The starting design is an 86-residue minibinder that lies against its target, a flavodoxin-like fold domain-containing protein, mainly through its first and fifth helices. All structures are modeled, so every effect on binding described here is a prediction rather than a measurement.

Target sequence: MKQLLIINGDPEKTAATSYLIQAYVKGAKEAGAHIKEIAIVDLIFNSNKQFNNRVTELEPDLKRALDLILWANHVVLFCPVYLSSIPTRITGFFDRLFMPDQVFHPSQQKVNTNFSGKSARIVSILDQETFEYWKQDKKITYLSIKRNVFENCRFHPVLTNTIGQLYSLDNDYSKKWLRKLEAFGSKII

Starting binder sequence: DDAIERLRRAFDDVERAYERNPKMSASEVVRAFRRGVRADGGLADELPGVIDDIIAAISKKDFEDEYDSFEDLRDDFEELLAEAAS

Computed backbone of the complex, before any changes:
């Protein structure tokens, strides 16, 4: 039985994000996945590491989130992109959990959290058309989460989707994505 | 499972090549994928049907269309692997 963690990164919990999540979850339920969900906006934590003489211990909500990530075989992040950037609360969440002891010393090696054996999917939801996003340097958003967070901590494969702004859930574009996410859920990929 | 993971590794190399040259045509992607499969040494014998299906999927892509992207191809690839593992 596959263990699936859904991470809702949308700070506004929009209907569009919820429908996309529900589509993926519907497919995953049909596949018999054991599913758990968290929303980053609901977690209480300090986004920044403290420099006041001590490394900050994980708050209860971050400790619980880490336990869920360790429990999961597959993690799906729904990540809004506003003005071509990722909300800082999302980056803070992963900075606290995935890179807790990042210290540069000449005689010491960096230690990253190791999530080997796990796969991930990052579903980015834009506030603009994909065509307009493609004309900009989309690599920055793509690489900051895929490579610097997930792959850096040994997730593999890490799949990505870039969904343009959803003006209506009843149009062909939105229905296509709902069907695609349900299909991905049914294979837990 | 070992063969599936090695095939993923071969496709990771194709993805990196595409990232360096996003003007690659579908036929150039096929050639890169075949090269990676050959470099592994045993994949062609272990997963010949899956490899043929992947090549067919690559060959259908038109990367100039706004809906045909390498993300879509990677999803098609992973769907084919999931079907083969079932």
């Amino acid at each position: 039985m596959k263990q699936l963690l859904i991470i809702n990164g949308d700070p506004e919990k929009t209907a569009a994000t919820s429908y996309l999540i529900q589509a993926y979850v519907k497919g995953a339920k049909e596949a018999g996945a054991h599913i758990k969900e968290i929303a980053i906006v609901d977690l209480i934590f300090n986004s920044n590491k403290q420099f006041n003489n001590r490394v900050t211990e994980l708050e209860p909500d971050l400790k619980r989130a880490l336990d869920l990530i360790l429990w999961a075989n597959h993690v799906v992040l729904f990540c809004p992109v506003y003005l071509s950037s990722i909300p800082t609360r999302i980056t803070g969440f992963f900075d606290r959990l995935f890179m807790p002891d990042q210290v540069f010393h000449p005689s010491q090696q960096k230690v990253n959290t190791n999530f080997s054996g796990k796969s991930a999917r990052i579903v980015s939801i834009l506030d603009q058309e994909t065509f307009e996003y493609w004309k900009q340097d989309k690599k920055i958003t793509y690489l900051s989460i895929k490579r610097n967070v997930f792959e850096n901590c040994r997730f593999h494969p890490v799949l990505t989707n870039t969904i343009g702004q959803l003006y209506s859930l009843d149009n062909d574009y939105s229905k296509k994505w709902l069907r695609k996410l349900e299909a991905f859920g049914s294979k837990i990929i | 499972d070992d063969a599936i993971e090695r095939l993923r590794r071969a496709f990771d190399d194709v993805e990196r090549a595409y990232e360096r040259n996003p003007k690659m045509s579908a036929s150039e992607v096929v050639r890169a994928f075949r090269r990676g499969v050959r470099a592994d040494g045993g994949l062609a014998d272990e997963l010949p049907g899956v490899i043929d299906d992947i090549i067919a999927a690559i060959s259908k892509k038109d990367f100039e269309d706004e809906y045909d992207s390498f993300e879509d191809l990677r999803d098609d690839f992973e769907e084919l692997l999931a079907e083969a593992a079932s």

Binder residues are numbered up to 86, and every higher number belongs to the target. On helix 1, E5 and D12 hydrogen-bond to the target's H156, R8 rests on H156 and P157, and E15 and E19 form salt bridges with K146 and R147. Helix 5 crosses a target strand, where E71 hydrogen-bonds to T160 and T162, and R74 and E78 lie against L159. Along the same helix, D72 pairs with K180, D75 with R121, and E79 and E83 with K187. Each round mutates the best design so far, called the baseline.

Round 1 introduces E5N/E19D/E71P/D72Y, and predicted affinity is far lower. No reliable pose emerges, so explanations must be inferred from the old contacts. Proline cannot reproduce the side-chain hydrogen bonds of E71 and may distort helix 5, while tyrosine lacks the charge that paired D72 with K180.

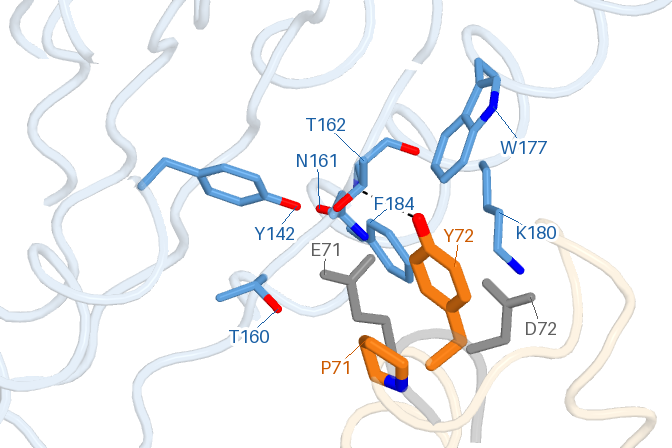
E71P and D72Y near the target's T160, T162 and K180, with old side chains gray, new ones orange and target residues blue. Only one of the repeated predictions is pictured each time, with dashes for its possible hydrogen bonds; some don't hold up in repeat predictions, and the text doesn't count them.

In round 2, R8I/R16S/S69W/E83D is predicted to be strongly deleterious, again without a dependable pose. Branched isoleucine may fit H156 and P157 less well than R8, and aspartate may fall short of K187. R16 and S69 had little or no target contact, although tryptophan adds considerable bulk.

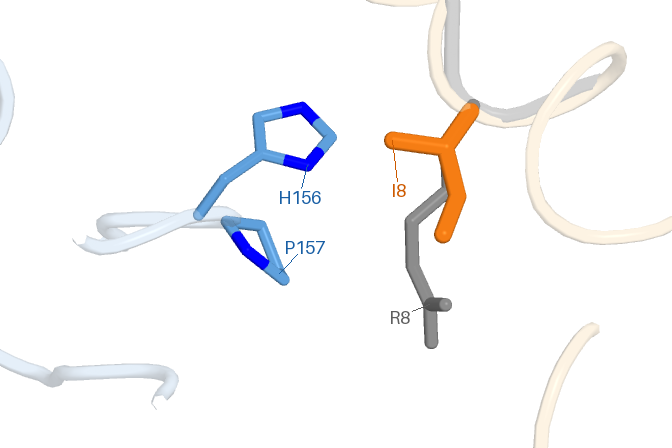
R8I, overlaid on the baseline pose, beside the target's H156 and P157.

With E15A/E71D/A82D/E83I in round 3, predicted binding is sharply reduced. The binder's placement becomes uncertain. The carboxylates that paired with K146 and K187 are gone, and the shorter D71 may not span the distance to the strand threonines.

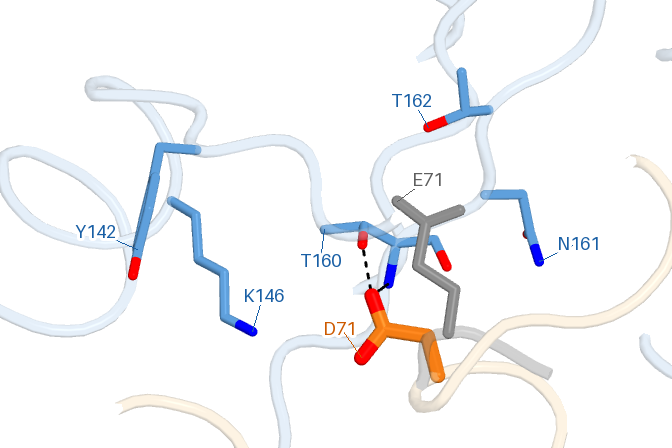
E71D with the target's T160, N161 and T162.

Round 4 tests D2S/E5D/E71D/R74K, which gives much lower predicted affinity. Although the mutations are chemically mild, no trustworthy pose remains. E5, E71 and R74 contacted H156, the threonines and L159 respectively, and all keep their charge, suggesting that side-chain length and shape also matter.

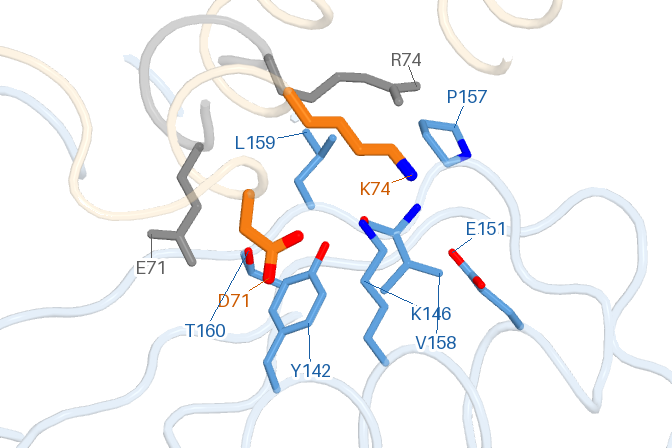
E71D and R74K, overlaid on the baseline pose, near the target's L159 and T160.

E5Q/E19D/E71Q/E79D, in round 5, is predicted to be highly deleterious. The model cannot place this variant reliably. Glutamine preserves length at positions 5 and 71 but removes the charge, whereas aspartate keeps the charge at 19 and 79 with less reach toward R147 and K187.

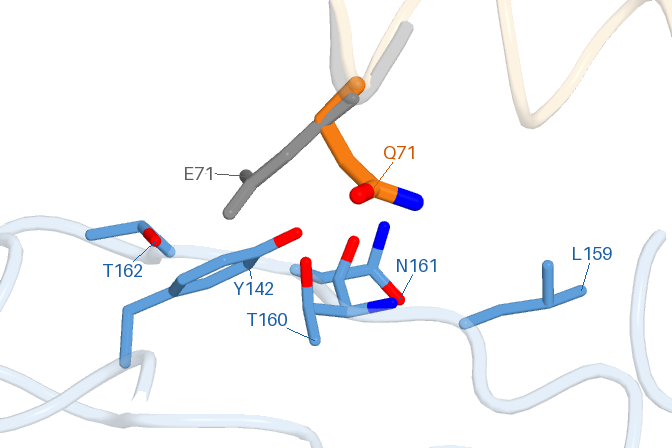
E71Q, overlaid on the baseline pose, beside the target's T160, N161 and T162.

Round 6 brings R8H/F77A/E78A/A82H, and predicted binding is improved. H8 still lies against H156 and P157, and H82 settles onto K187, which alanine only grazed. A78 gives up most of the glutamate's packing, and position 77 has no steady target contact before or after. Elsewhere, E5 gains packing on H156, E79 leaves I189, the E83 salt bridge disappears and R74 approaches the like-charged K146. Removing an arginine from beside a basic surface and adding a ring against K187 may both help, but neither is isolated. This variant becomes the baseline.

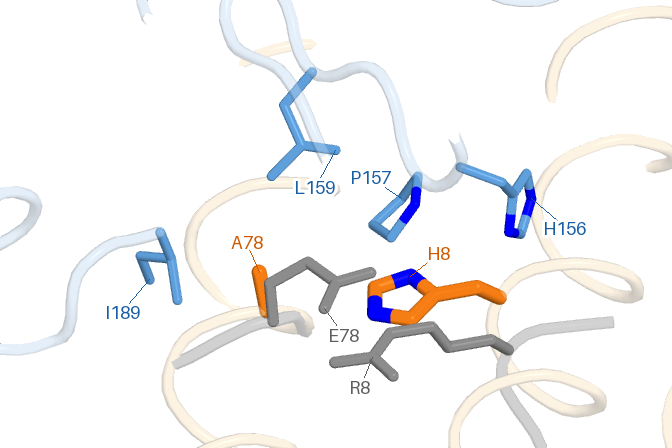
R8H and E78A with the target's H156, P157, L159 and I189.

For Y18L/P22S in round 7, predicted affinity is lower. P22 had rested against the target's K139, which serine scarcely reaches, and position 18 trades a faint contact with K138 for one with K139. Lost packing, or a looser binder loop without its proline, could account for the decline.

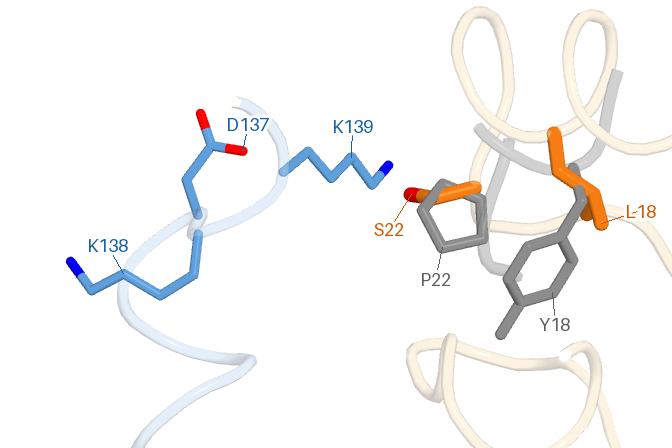
P22S and Y18L beside the target's D137, K138 and K139.

Round 8 applies R16I/E19I/P22D/E79K and is predicted to be severely deleterious, leaving no credible pose. R16I removes a positive charge near R147, but E19I removes that arginine's salt-bridge partner. P22D alters the residue resting on K139, and E79K probably turns attraction to K187 into repulsion.

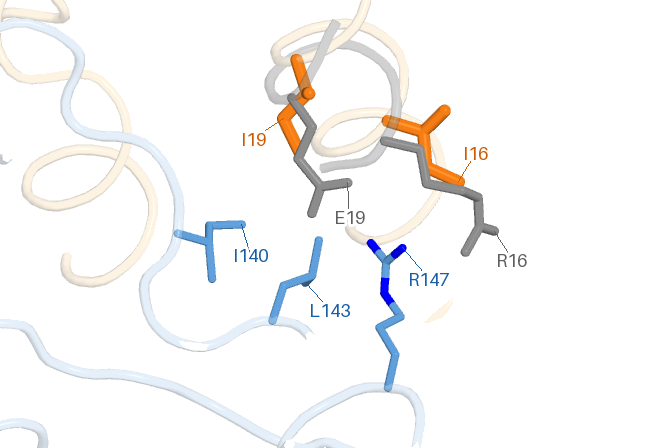
E19I and R16I, overlaid on the baseline pose, near the target's I140, L143 and R147.

In round 9, D68T/E71L greatly reduces predicted binding. T68 gains a hydrogen bond to the target's W134, but L71 only brushes T160. Leucine cannot bond to the threonine hydroxyls or the T162 backbone, and the new loop contact apparently does not make up for that.

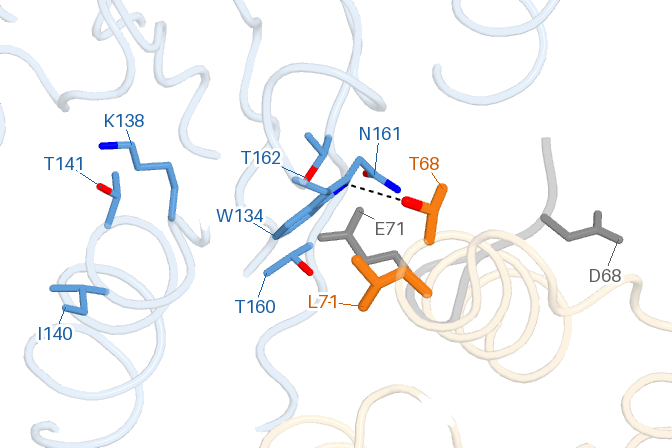
E71L and D68T with the target's W134, T160, N161 and T162.

D65S/E66D, in round 10, is predicted to be neutral, and the baseline is retained. Position 65 stays clear of the target, while the shorter D66 loses the salt bridge to K135. That pairing seems to contribute little, as is common for exposed charges on loops.

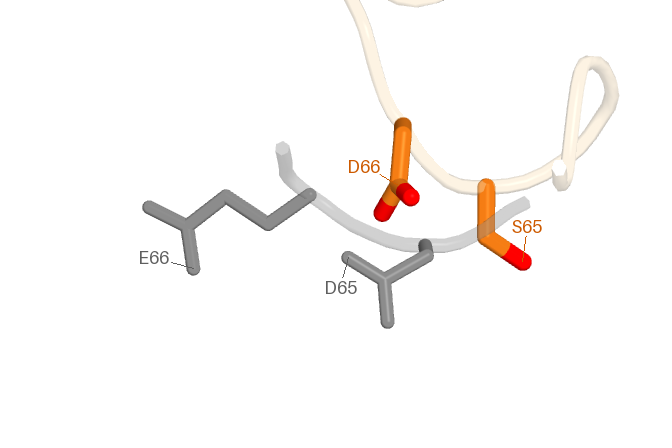
E66D and D65S, with the old binder overlaid on the new pose and no target residue close enough to draw.

Round 11 combines E71I/E79L, and predicted binding is essentially unchanged. I71 loses the strand hydrogen bonds, while L79 exchanges a salt bridge for broader packing on A183, F184, K187 and I189. The pose shifts, bringing H8 onto L159 and moving D12 from H156 to a salt bridge with K146. Leucine suits this largely nonpolar patch and, together with the shift, may offset the loss at position 71. The mutations are not kept.

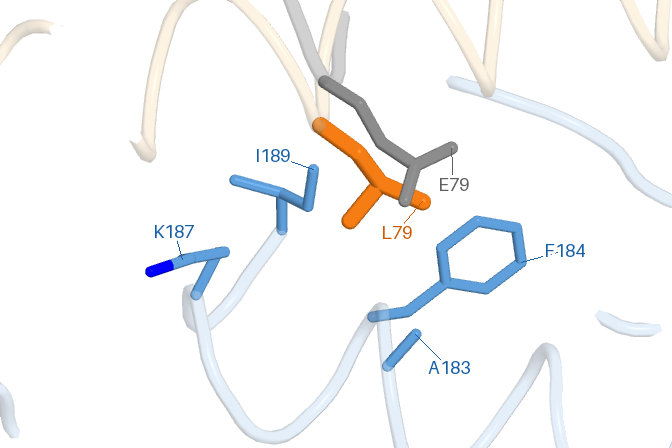
E79L among the target's A183, F184, K187 and I189.

With D12K/E71I in round 12, predicted affinity is much lower and the pose is unresolved. D12 had hydrogen-bonded to H156 while lying near the like-charged E151. Lysine could relieve that repulsion, but may disrupt the bond and be repelled by K146. Since E71I was tolerated alongside E79L, either D12K is costly or I71 needs that compensation.

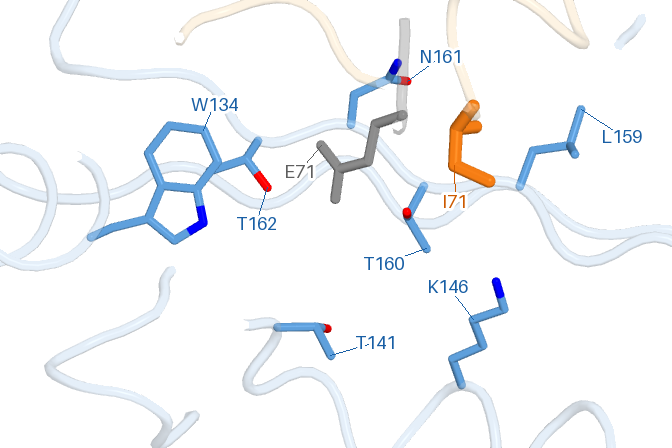
E71I beside the target's T160, N161 and T162.

Round 13, E15V/E19Y, is predicted to be strongly deleterious. No convincing pose is found. Both mutations remove helix 1 carboxylates that paired with K146 and R147, which suggests that this part of the target prefers complementary charge to nonpolar or aromatic surface.

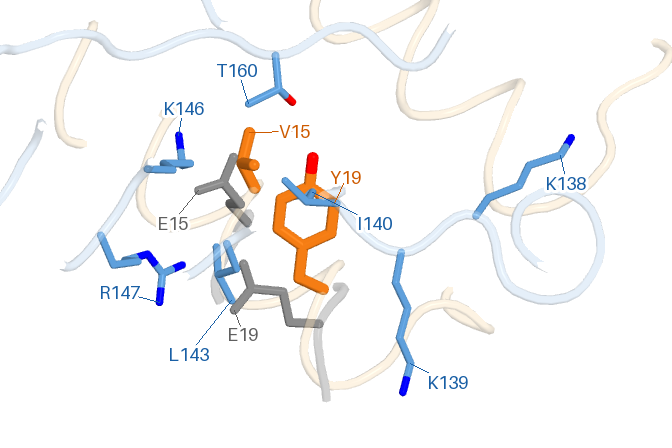
E19Y and E15V, overlaid on the baseline pose, near the target's K146 and R147.

Predicted binding is greatly reduced by Y18L/E71R/R74N/E79H in round 14. With no reliable pose, the causes remain conjectural. Arginine cannot accept hydrogen bonds as E71 does, N74 offers less surface to L159, and H79 lacks the negative charge that attracted K187.

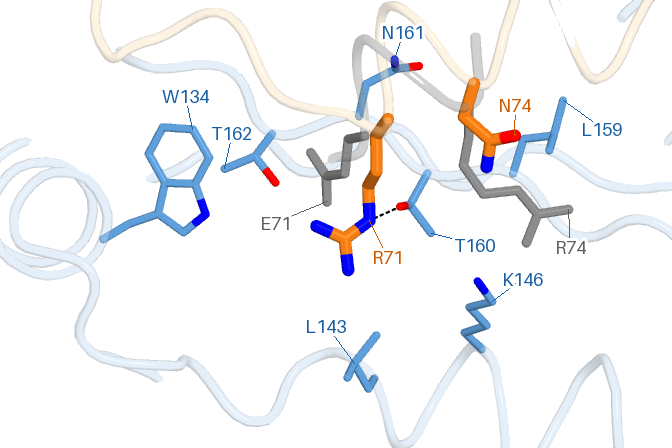
E71R and R74N with the target's K146, L159, T160 and T162.

Round 15 introduces R9D/E19R/E66G/F70L, for which predicted affinity is far lower. The binder again has no well-defined position. E19R would set one arginine against another at R147, a plausible source of repulsion. The other mutations alter packing on H156, the K135 salt bridge and a marginal contact with I140.

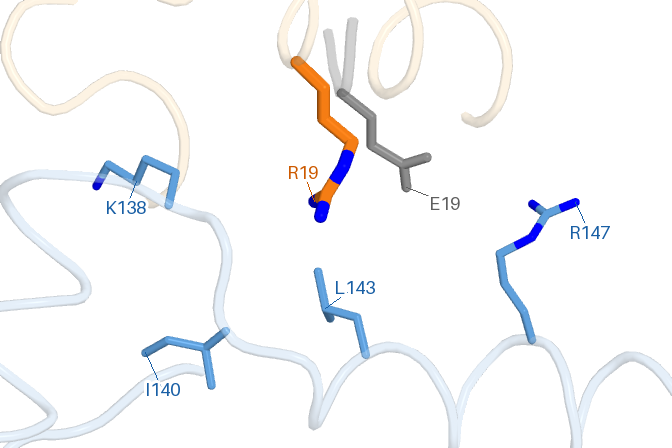
E19R near the target's I140, L143 and R147.

In round 16, E15L/D68E is predicted to be very deleterious and yields no dependable pose. D68 had no steady target contact and keeps its charge, so loss of the E15 salt bridge to K146 is the likelier cause. That reading agrees with the variants carrying alanine or valine at position 15.

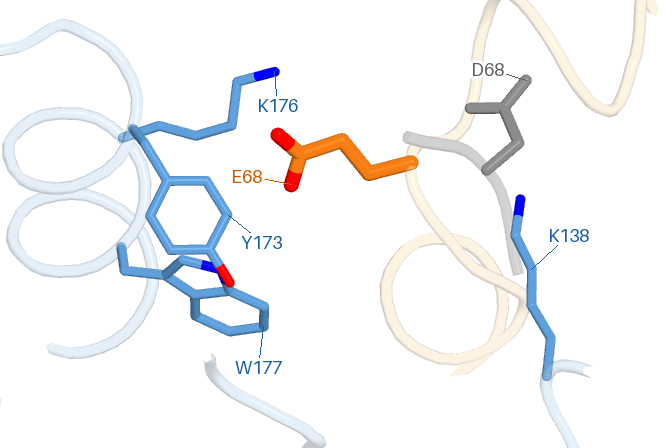
D68E, overlaid on the baseline pose, near the target's K138, Y173, K176 and W177.

K61A/E66D/S69E/H82A, in round 17, lowers predicted affinity. D66 loses K135, E69 gives up the serine's contact with W134, and E5 disengages from H156, while position 61 remains off the interface. Yet A82 still touches K187, D68 picks up W134, E79 regains I189 and the E83 salt bridge returns. These mixed changes do not clearly explain the result.

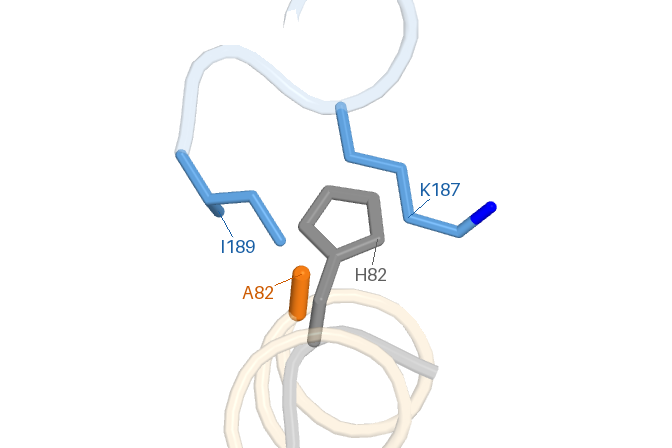
H82A beside the target's K187 and I189.

Round 18 tests Y67P/F70M, which is predicted to be beneficial. Y67 only skimmed K138, Y173 and K176, whereas P67 sits against W134 and K135. D68 also meets W134, and the backbones of F63 and E64 gain hydrogen bonds to K138. M70 makes no steady target contact. Proline may hold the binder loop in a shape that fits this surface, although an indirect contribution from methionine cannot be excluded. Both mutations are kept.

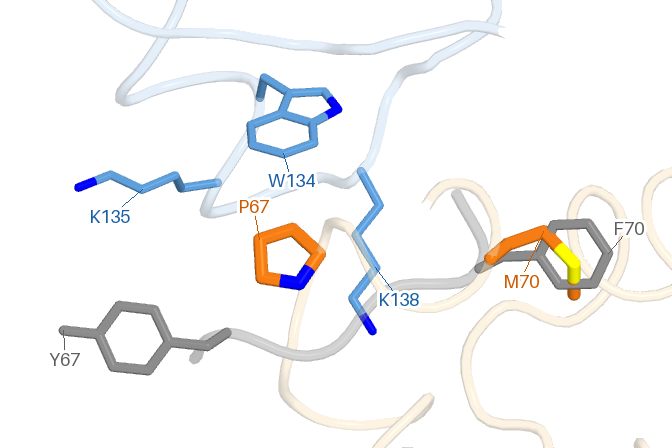
Y67P and F70M with the target's W134, K135 and K138, the old binder overlaid on the new pose.

The best design overall therefore carries R8H/Y67P/F70M/F77A/E78A/A82H. Its interface is modeled with confidence, and its predicted affinity is far higher than that of the starting design.

Final binder sequence: DDAIERLHRAFDDVERAYERNPKMSASEVVRAFRRGVRADGGLADELPGVIDDIIAAISKKDFEDEPDSMEDLRDDAAELLHEAAS

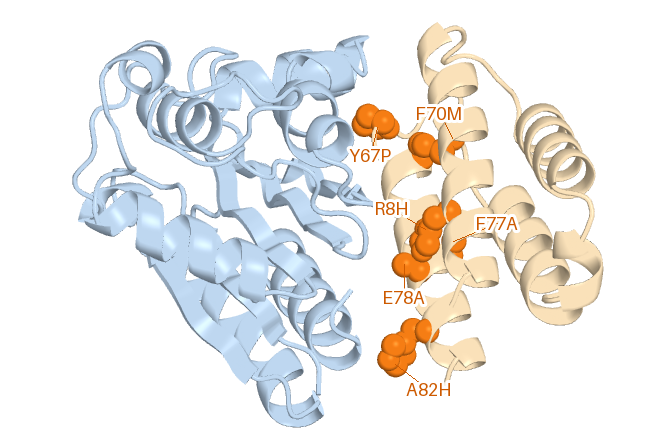
The final complex, with the target pale blue, the binder pale orange and side chains that differ from the start as orange spheres.

Against this target, the predictions favor acidic side chains facing the basic surface. On helix 1 these are glutamates at 15 and 19 for K146 and R147, accompanied by D12 bonding to H156. On helix 5 they favor E71, which hydrogen-bonds to T160 and T162. D72 and D75 pair with K180 and R121 in the best design, although neither was tested alone. Position 79 takes glutamate for K187, or possibly leucine for the patch around F184, the only setting in which replacing E71 was tolerated.

Around this charged core, the predictions favor ring-shaped side chains that pack closely: histidine at 8 on P157, histidine at 82 on K187, and proline at 67 on W134 and K135, with the nearby loop backbone bonding to K138. These arrived with other mutations, so their individual contributions remain inferred. The predictions argue against neutralizing or shortening the central glutamates, placing positive charge opposite R147 or K187, and giving up Y18 and P22 together beside the target's K138 and K139.